Client: My target is a transcriptional regulator from Burkholderia, possibly just one domain of it: MDAMAFWKAVGSKKVVEVCDAAETTFPYFKHIAHGRKRPSYDLAKKLSEHGTRITGQTMDIITLLEGPKRGAA

My starting nanobody is: AVQLQASGGGFVQPGGSLRLSCAASGFTSNYGRRGWFRQAPGKEREFVSYIWLYFDETYYADSVKGRFTISRDNSKNTVYLQMNSLRAEDTATYYCAKITYITSAVSVSDAAYWGQGTQVTVSS

Co-folded model of the target and the binder:
């Protein structure tokens, strides 16, 4: 799932735990989820791995690197 | 480098008070939990209290509720443990640590970046 879907599925408190474990910040995660910034590969991997370990829900690394899905057009 | 420095321990009589400090440096964010654990001689290290920095939420072990207060000063990146109404059973080495996440109950296995401990001795 992408970062926005993950955030909606697990809630902000769980996202803060995942960000802390991945050594990033919640504001930066919000930028990633809204497509304003793209994580490095290392950060995308940490977010995916810690997200799965902490919540059981998996953010896809490729989707994190590419950013949010674009709508039609 | 990530560092946690605990200080403020000492000798005090029963009923007395002490304030411990945990200064942090090198962390990427202040969004995690900062907490206190203690270990008495011959016992396992046990949870005392934590503050969840991002949400400003606190939690206490039952044995210290109403007597200990955890607080923070974000400008100094420091967490404090105010210990009041001290008892002989509070005698221990107190450790400061970061807690990354909690599954069900706070345990030693949930904590990382252990600093050096500070000795608290409560005796007549």
């Amino acid at each position: 799932m992408d970062a926005m879907a993950f955030w909606k599925a697990v809630g902000s408190k769980k996202v803060v735990e995942v960000c802390d474990a991945a050594e990033t910040t919640f504001p930066y995660f919000k930028h990633i989820a809204h497509g304003r910034k793209r994580p490095s590969y290392d950060l995308a991997k940490k977010l995916s791995e810690h997200g799965t370990r902490i919540t059981g829900q998996t953010m896809d690394i490729i989707t994190l690197l590419e950013g949010p899905k674009r709508g039609a057009a | 480098a990530v560092q946690l420095q605990a200080s403020g321990g000492g000798f005090v009589q029963p009923g007395g008070s002490l304030r411990l400090s945990c200064a942090a440096s090198g962390f990427t964010s202040n969004y995690g939990r900062r907490g206190w654990f203690r270990q008495a001689p011959g016992k396992e290290r046990e949870f005392v209290s934590y503050i969840w920095l991002y949400f400003d939420e606190t939690y206490y072990a039952d044995s210290v509720k109403g007597r200990f207060t955890i607080s923070r000063d974000n400008s100094k990146n420091t967490v404090y443990l105010q210990m009041n109404s001290l008892r002989a059973e509070d005698t221990a080495t107190y450790y400061c640590a970061k807690i990354t996440y909690i599954t069900s109950a706070v345990s030693v296995s949930d904590a990382a970046y252990w600093g050096q401990g500070t000795q608290v001795t409560v005796s007549s």

What is the site like?

Consultant: It is largely helical. Numbering runs sequentially along each chain, without an antibody scheme. The binder's CDR2 aromatics, Trp52, Tyr54 and Phe55, cover a patch formed by target Lys13, Val16, Glu17 and Phe26. Binder Arg33, Glu57 and Lys98 form salt bridges with target Glu17, Lys13 and Asp20, respectively, and a target loop spanning Glu23 to Thr25 lies alongside. All structures and outcomes here come from computational prediction, not measurement.

Client: The first step is Tyr31Ser with Ala111Val. In CDR1, Tyr31 rests against target Val16 and Thr25, while Ala111 in CDR3 has no regular contact. What happens?

Consultant: The pair is predicted to bind better and becomes the baseline. Ser31 only grazes target Asp20 and Thr24, and Val111 stays clear. Binder Trp52 and Tyr113 gain hydrogen bonds to target Asp20 and Glu23, respectively, while Lys98 loses its salt bridge and Ile102 its backbone bond to target Glu17. A smaller residue at 31 may let the binder resettle, but neither change is isolated.

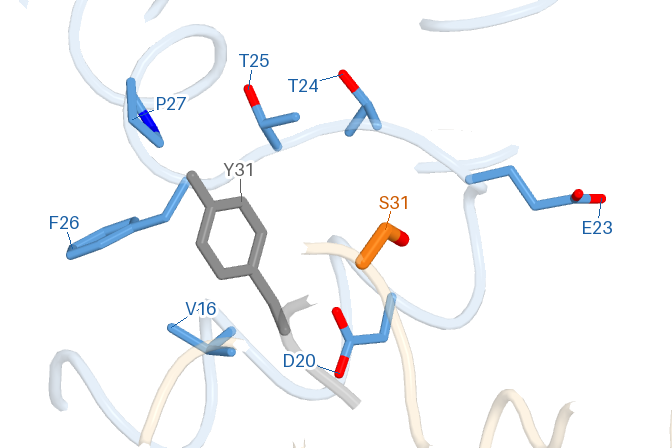
Tyr31Ser, with the old side chain gray, the new one orange, and target residues including Val16, Asp20 and Thr24 blue. The close-ups each come from a single predicted structure, whose polar contacts are dashed; the text goes by what most predictions agree on, which may be fewer bonds.

Client: What about Ser29Pro? That CDR1 serine has no lasting contact with the target.

Consultant: Predicted affinity is essentially unchanged, so the baseline stays. Pro29 brushes target Thr25. Binder Thr28 and Lys98 engage target Glu23, and Thr100 meets target Ala21, but Tyr113 loses its hydrogen bond. The gains and the loss may cancel.

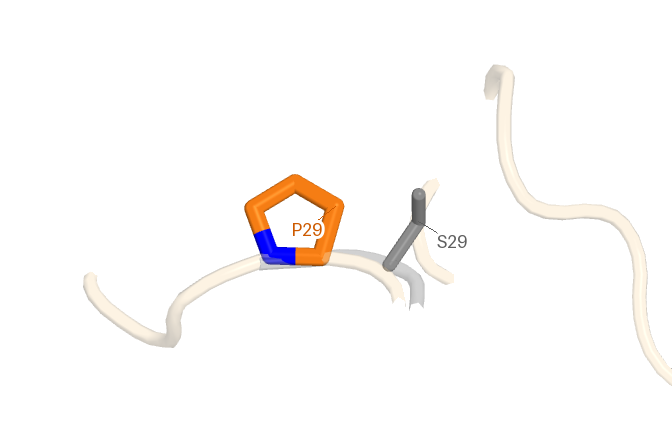
Ser29Pro, with no target residue near enough to draw.

Client: Next is Trp52Lys with Phe55Trp. Both original rings touch target Lys13 and Val16, and Trp52 also contacts Glu17 and bonds to Asp20.

Consultant: Predicted affinity falls sharply, and the binder has no reliable placement. Lysine probably cannot replace the broad indole face, though extra bulk at 55 could also contribute.

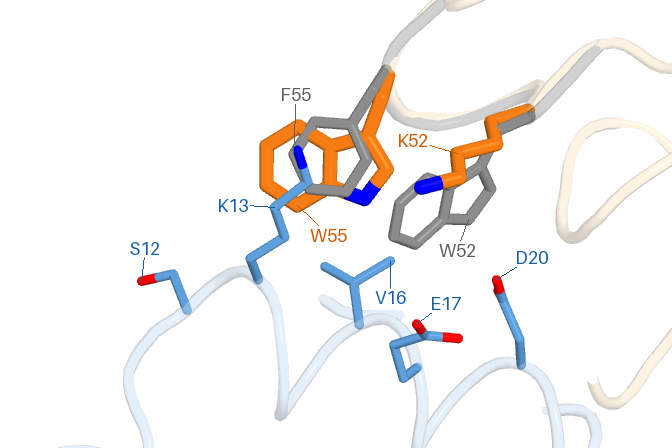
Trp52Lys and Phe55Trp overlaid on the baseline pose, beside target Lys13, Val16, Glu17 and Asp20.

Client: And Tyr54Phe with Glu57Phe, both in CDR2? Tyr54 lies against target Val16 and Phe26, and Glu57 pairs with target Lys13.

Consultant: That is expected to hurt. Phe54 keeps the same packing partners, but Phe57 makes no stable contact, and binder Arg33 loses its bridge to target Glu17. Lost charge pairing is a plausible cause, although the missing tyrosine hydroxyl may matter too.

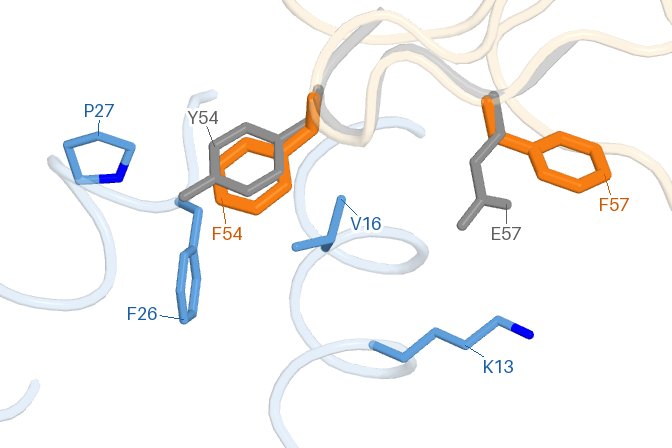
Tyr54Phe and Glu57Phe near target Lys13, Val16 and Phe26.

Client: How about Gly32Tyr with Trp52Val? Gly32 in CDR1 bonds to target Asp20 through its backbone, and Trp52 reaches the same aspartate while covering the helix.

Consultant: This variant is predicted to bind far worse, and no convincing arrangement emerges. Adding bulk at 32 while removing it at 52 could spoil the fit around Asp20 from either side.

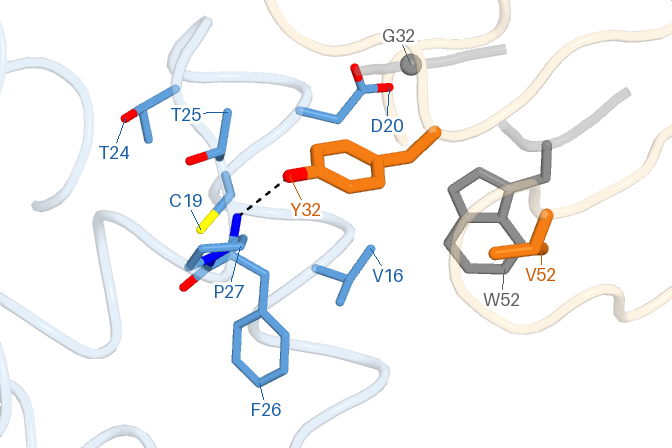
Gly32Tyr and Trp52Val with target Val16, Cys19, Asp20 and Thr24.

Client: Suppose Ser29Pro comes with Arg34Ile. Neither original CDR1 residue contacts the target consistently.

Consultant: Predicted affinity rises, and both changes join the baseline. Pro29 skims target Thr25, while binder Thr28 now bonds to the backbone of target Glu23 and leans on Thr24. Ile34 has no steady partner. Since proline alone makes little difference, Arg34Ile seems to matter, by itself or with proline. The contacts don't explain how.

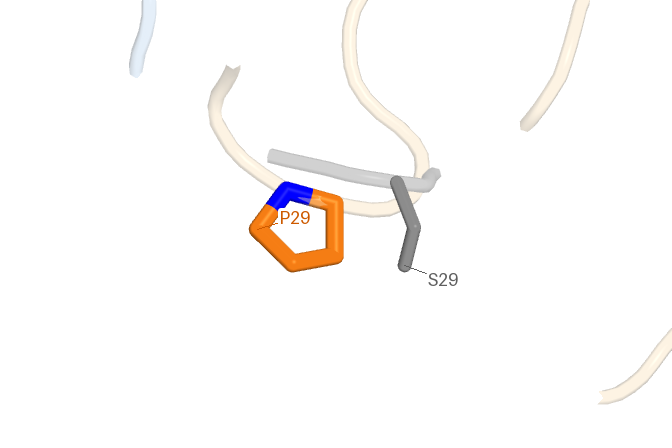
Ser29Pro, without any target residue in drawing range.

Client: Now Trp52Tyr with Tyr54Ile. Trp52 spans target Lys13, Val16, Glu17 and Asp20, and Tyr54 currently touches target Val16, Phe26 and Pro27.

Consultant: The pair is expected to hurt badly, leaving no trustworthy pose. A smaller ring at 52 and a branched side chain at 54 probably cover this patch poorly, but their effects cannot be separated.

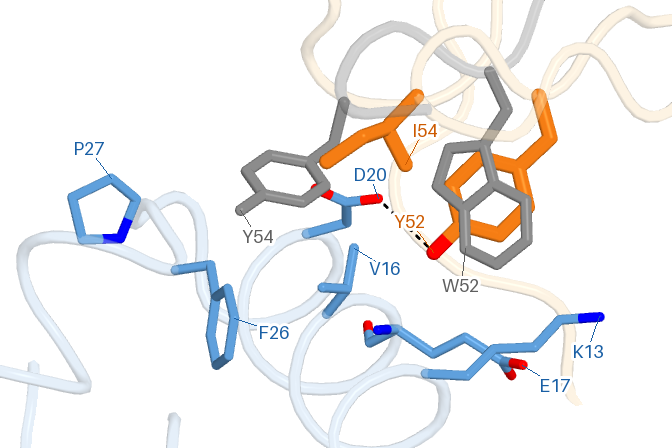
Trp52Tyr and Tyr54Ile beside target Val16, Asp20, Phe26 and Pro27.

Client: What if Trp52Tyr accompanies Ser31Phe instead? Ser31 hydrogen-bonds to the backbone of target Thr24, and Trp52 has those same helix contacts.

Consultant: Predicted affinity again falls steeply, with the binder's position uncertain. Trp52Tyr is common to both steps, suggesting that an aromatic ring alone is insufficient. Phenylalanine also removes the hydroxyl at 31 and may crowd the target loop.

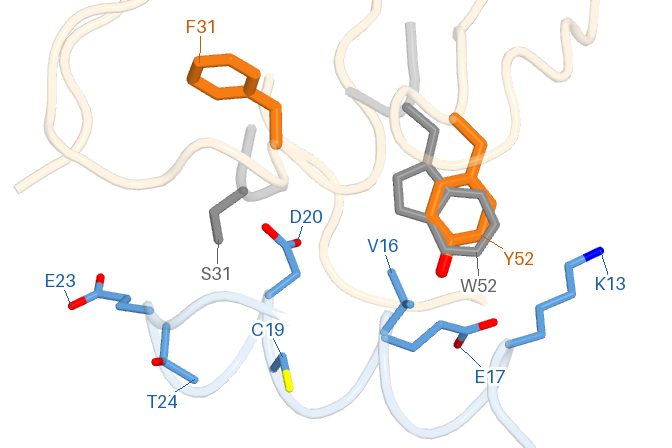
Trp52Tyr and Ser31Phe with target Lys13, Val16, Asp20 and Thr24.

Client: And Ser31Gln alone, replacing the serine that bonds to target Thr24 with a longer polar residue?

Consultant: It is predicted to bind worse. Gln31 bonds to the backbones of target Glu23 and Thr24 and lies against Glu23, but binder Thr28 loses its hold on both. Glutamine seems to gain its contacts at a neighbour's expense.

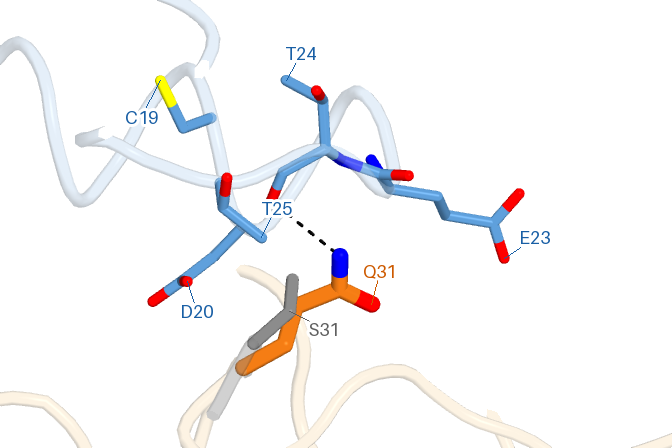
Ser31Gln near target Asp20, Glu23 and Thr24.

Client: Next, Thr28Glu with Trp52Met. Thr28 contacts target Glu23 and Thr24, while Trp52 sits on the helix and bonds to target Asp20.

Consultant: Predicted affinity drops a long way, and no dependable pose remains. Methionine is hydrophobic but lacks the indole's shape and hydrogen-bond donor. Glu28 might also be repelled by target Glu23.

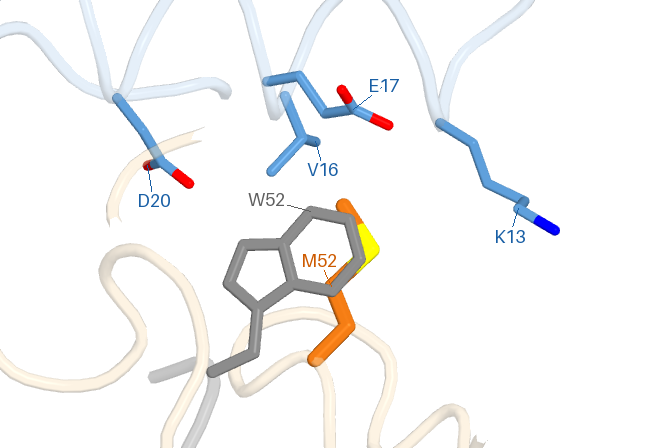
Trp52Met beside target Lys13, Val16, Glu17 and Asp20.

Client: What of Trp52Arg with Glu57His? Trp52's partners include acidic target Glu17 and Asp20, and Glu57 bridges to target Lys13.

Consultant: This is expected to hurt greatly, and the binder cannot be placed with confidence. Arginine could in principle pair with those acids, but that apparently does not make up for losing the indole and the Glu57 charge together.

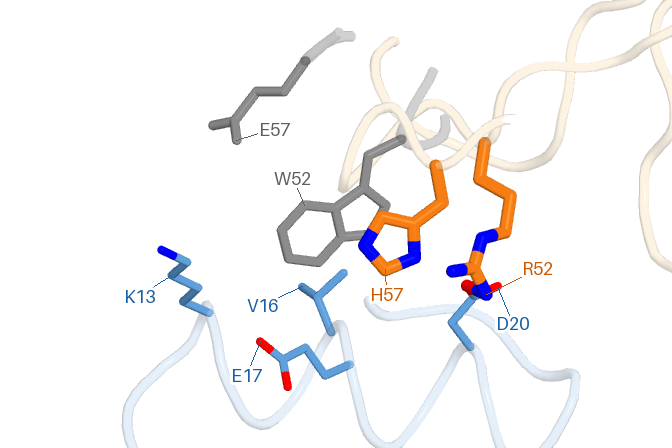
Trp52Arg and Glu57His with target Lys13, Glu17 and Asp20.

Client: In CDR3, how does Ala112Lys fare? The alanine has no persistent target contact.

Consultant: It is expected to help, and it enters the baseline. Lys112 forms a salt bridge with target Glu23, and binder Thr100 and Tyr113 now press against that glutamate. Reaching an acid with a long, positive side chain likely outweighs the accompanying loss of binder Arg33's bridge to target Glu17.

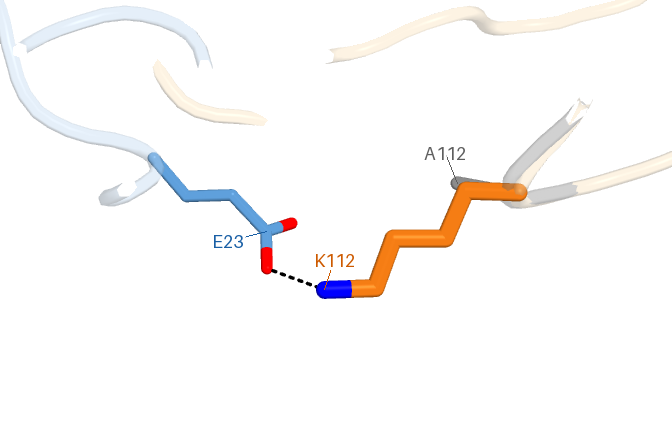
Ala112Lys beside target Glu23.

Client: And Tyr113Lys next door? Tyr113 both hydrogen-bonds to target Glu23 and rests against it.

Consultant: Predicted affinity falls. Lys113 finds no steady partner, and binder Thr100 loses its backbone bond to target Ala21 and its contact with Glu23, although binder Arg33 and Tyr101 pick up target Glu17. The tyrosine may position this stretch of CDR3 in a way that another positive charge cannot.

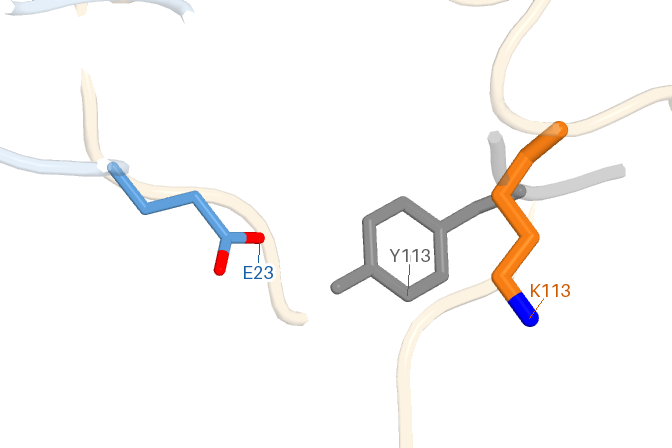
Tyr113Lys beside target Glu23.

Client: What does Gly32Tyr do by itself, given the glycine's backbone bond to target Asp20?

Consultant: It is predicted to bind much worse, with no well-defined pose. Here the change is isolated. There is probably no room for a large side chain, or the loop needs a backbone shape that glycine adopts easily.

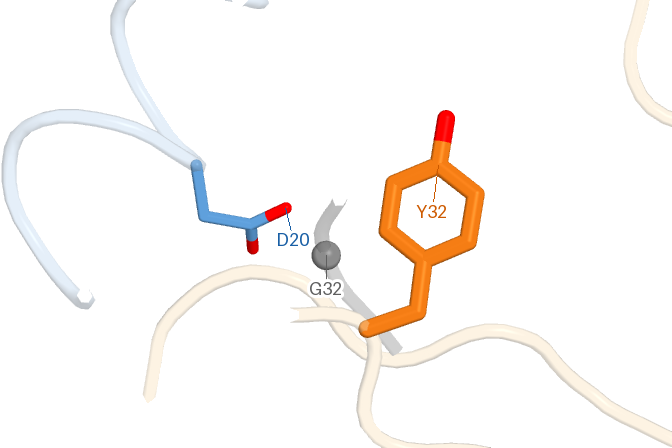
Gly32Tyr near target Asp20.

Client: Consider Pro29Ser with Thr100Tyr. Pro29 grazes target Thr25, while Thr100 in CDR3 bonds backbone to backbone with target Ala21 and touches Glu23.

Consultant: Predicted affinity falls heavily. Ser29 still grazes Thr25 and Tyr100 still touches Glu23, but the backbone bond disappears, with binder Tyr101 now resting on Ala21. Binder Thr28 loses its loop contacts and Tyr113 its hydrogen bond. A bulky ring may shift CDR3, and removing proline may loosen CDR1.

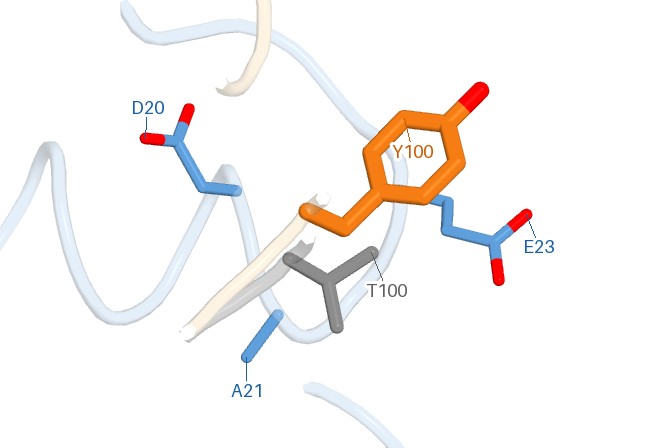
Thr100Tyr with target Asp20, Ala21 and Glu23.

Client: And Trp52Val alone? The tryptophan still covers target Lys13, Val16 and Glu17 and bonds to Asp20.

Consultant: That is expected to hurt severely, and no credible placement is found. Valine offers neither the wide surface nor the hydrogen bond. Needing both in the indole's particular geometry would fit every replacement at 52.

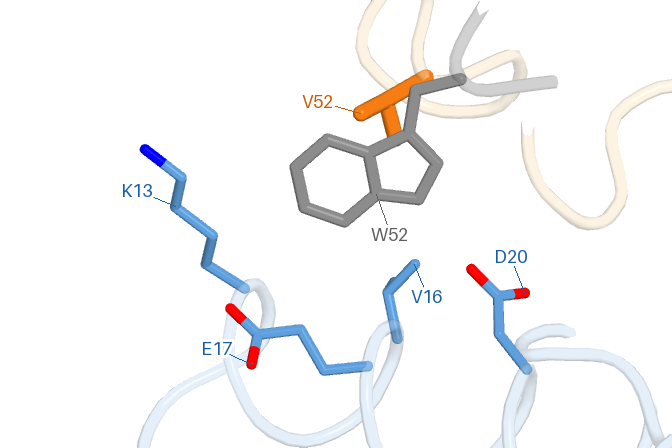
Trp52Val beside target Lys13, Val16, Glu17 and Asp20.

Client: How about Arg33Ser with Tyr54Arg? Arg33 in CDR1 now only brushes target Asp20, while Tyr54 lies against target Val16, Phe26 and Pro27.

Consultant: The variant is predicted to bind far worse, and its pose is unresolved. A charged arginine probably suits that nonpolar patch poorly, though Arg33Ser may share the blame.

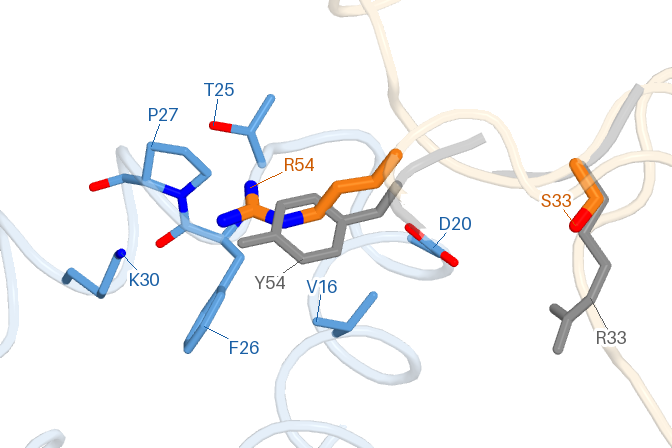
Tyr54Arg and Arg33Ser overlaid on the baseline pose, with target Val16, Asp20, Phe26 and Pro27.

Client: What about Pro29Ser with Lys112Glu? Pro29 lightly touches target Thr25, and Lys112 pairs with target Glu23.

Consultant: Predicted affinity falls sharply, without a reliable pose to inspect. Reversing the charge likely turns attraction to Glu23 into repulsion, but losing the proline may contribute.

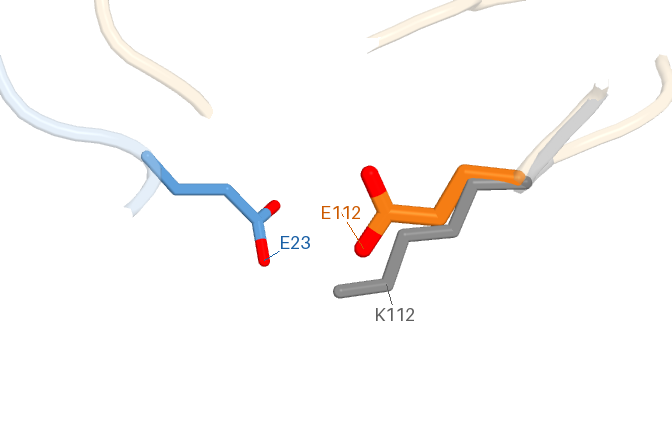
Lys112Glu overlaid on the baseline pose beside target Glu23.

Client: Which design comes out best overall?

Consultant: The one carrying Ser29Pro, Tyr31Ser, Arg34Ile, Ala111Val and Ala112Lys. It is predicted to bind far better than the start, with moderate confidence in the modelled interface. Its sequence is: AVQLQASGGGFVQPGGSLRLSCAASGFTPNSGRIGWFRQAPGKEREFVSYIWLYFDETYYADSVKGRFTISRDNSKNTVYLQMNSLRAEDTATYYCAKITYITSAVSVSDVKYWGQGTQVTVSS

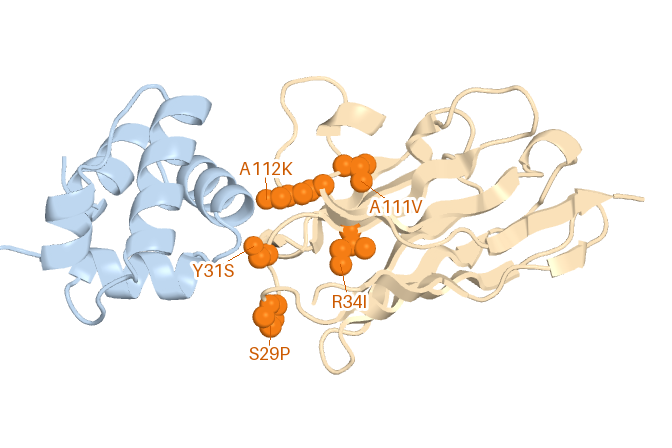
The whole final complex, with the target pale blue, the binder pale orange, and side chains that differ from the start as orange spheres.

Client: So what does this target want from a binder?

Consultant: The predictions favor an aromatic cover around target Val16, built from binder Trp52, Tyr54 and Phe55. The evidence is strongest for Trp52, which combines broad packing with a hydrogen bond to target Asp20. Binder Glu57 supplies a negative charge for target Lys13, and Tyr101 rests on target Ile54, though neither is tested alone.

Along target Asp20 to Thr24, they favor small binder residues making hydrogen bonds that involve the backbone: Thr28, Ser31, Gly32 and Thr100. Target Glu23 is best served by a positive Lys112 beside an aromatic, hydrogen-bonding Tyr113. Binder Pro29 and Ile34 are favored together, perhaps for loop shape.

They argue against replacing Trp52, adding bulk at 31 or 32, or trading Tyr113 for lysine. On the weaker evidence of paired changes, they also discourage a nonaromatic residue at 54, losing the acid at 57, a large ring at 100, and negative charge at 28 or 112, close to target Glu23.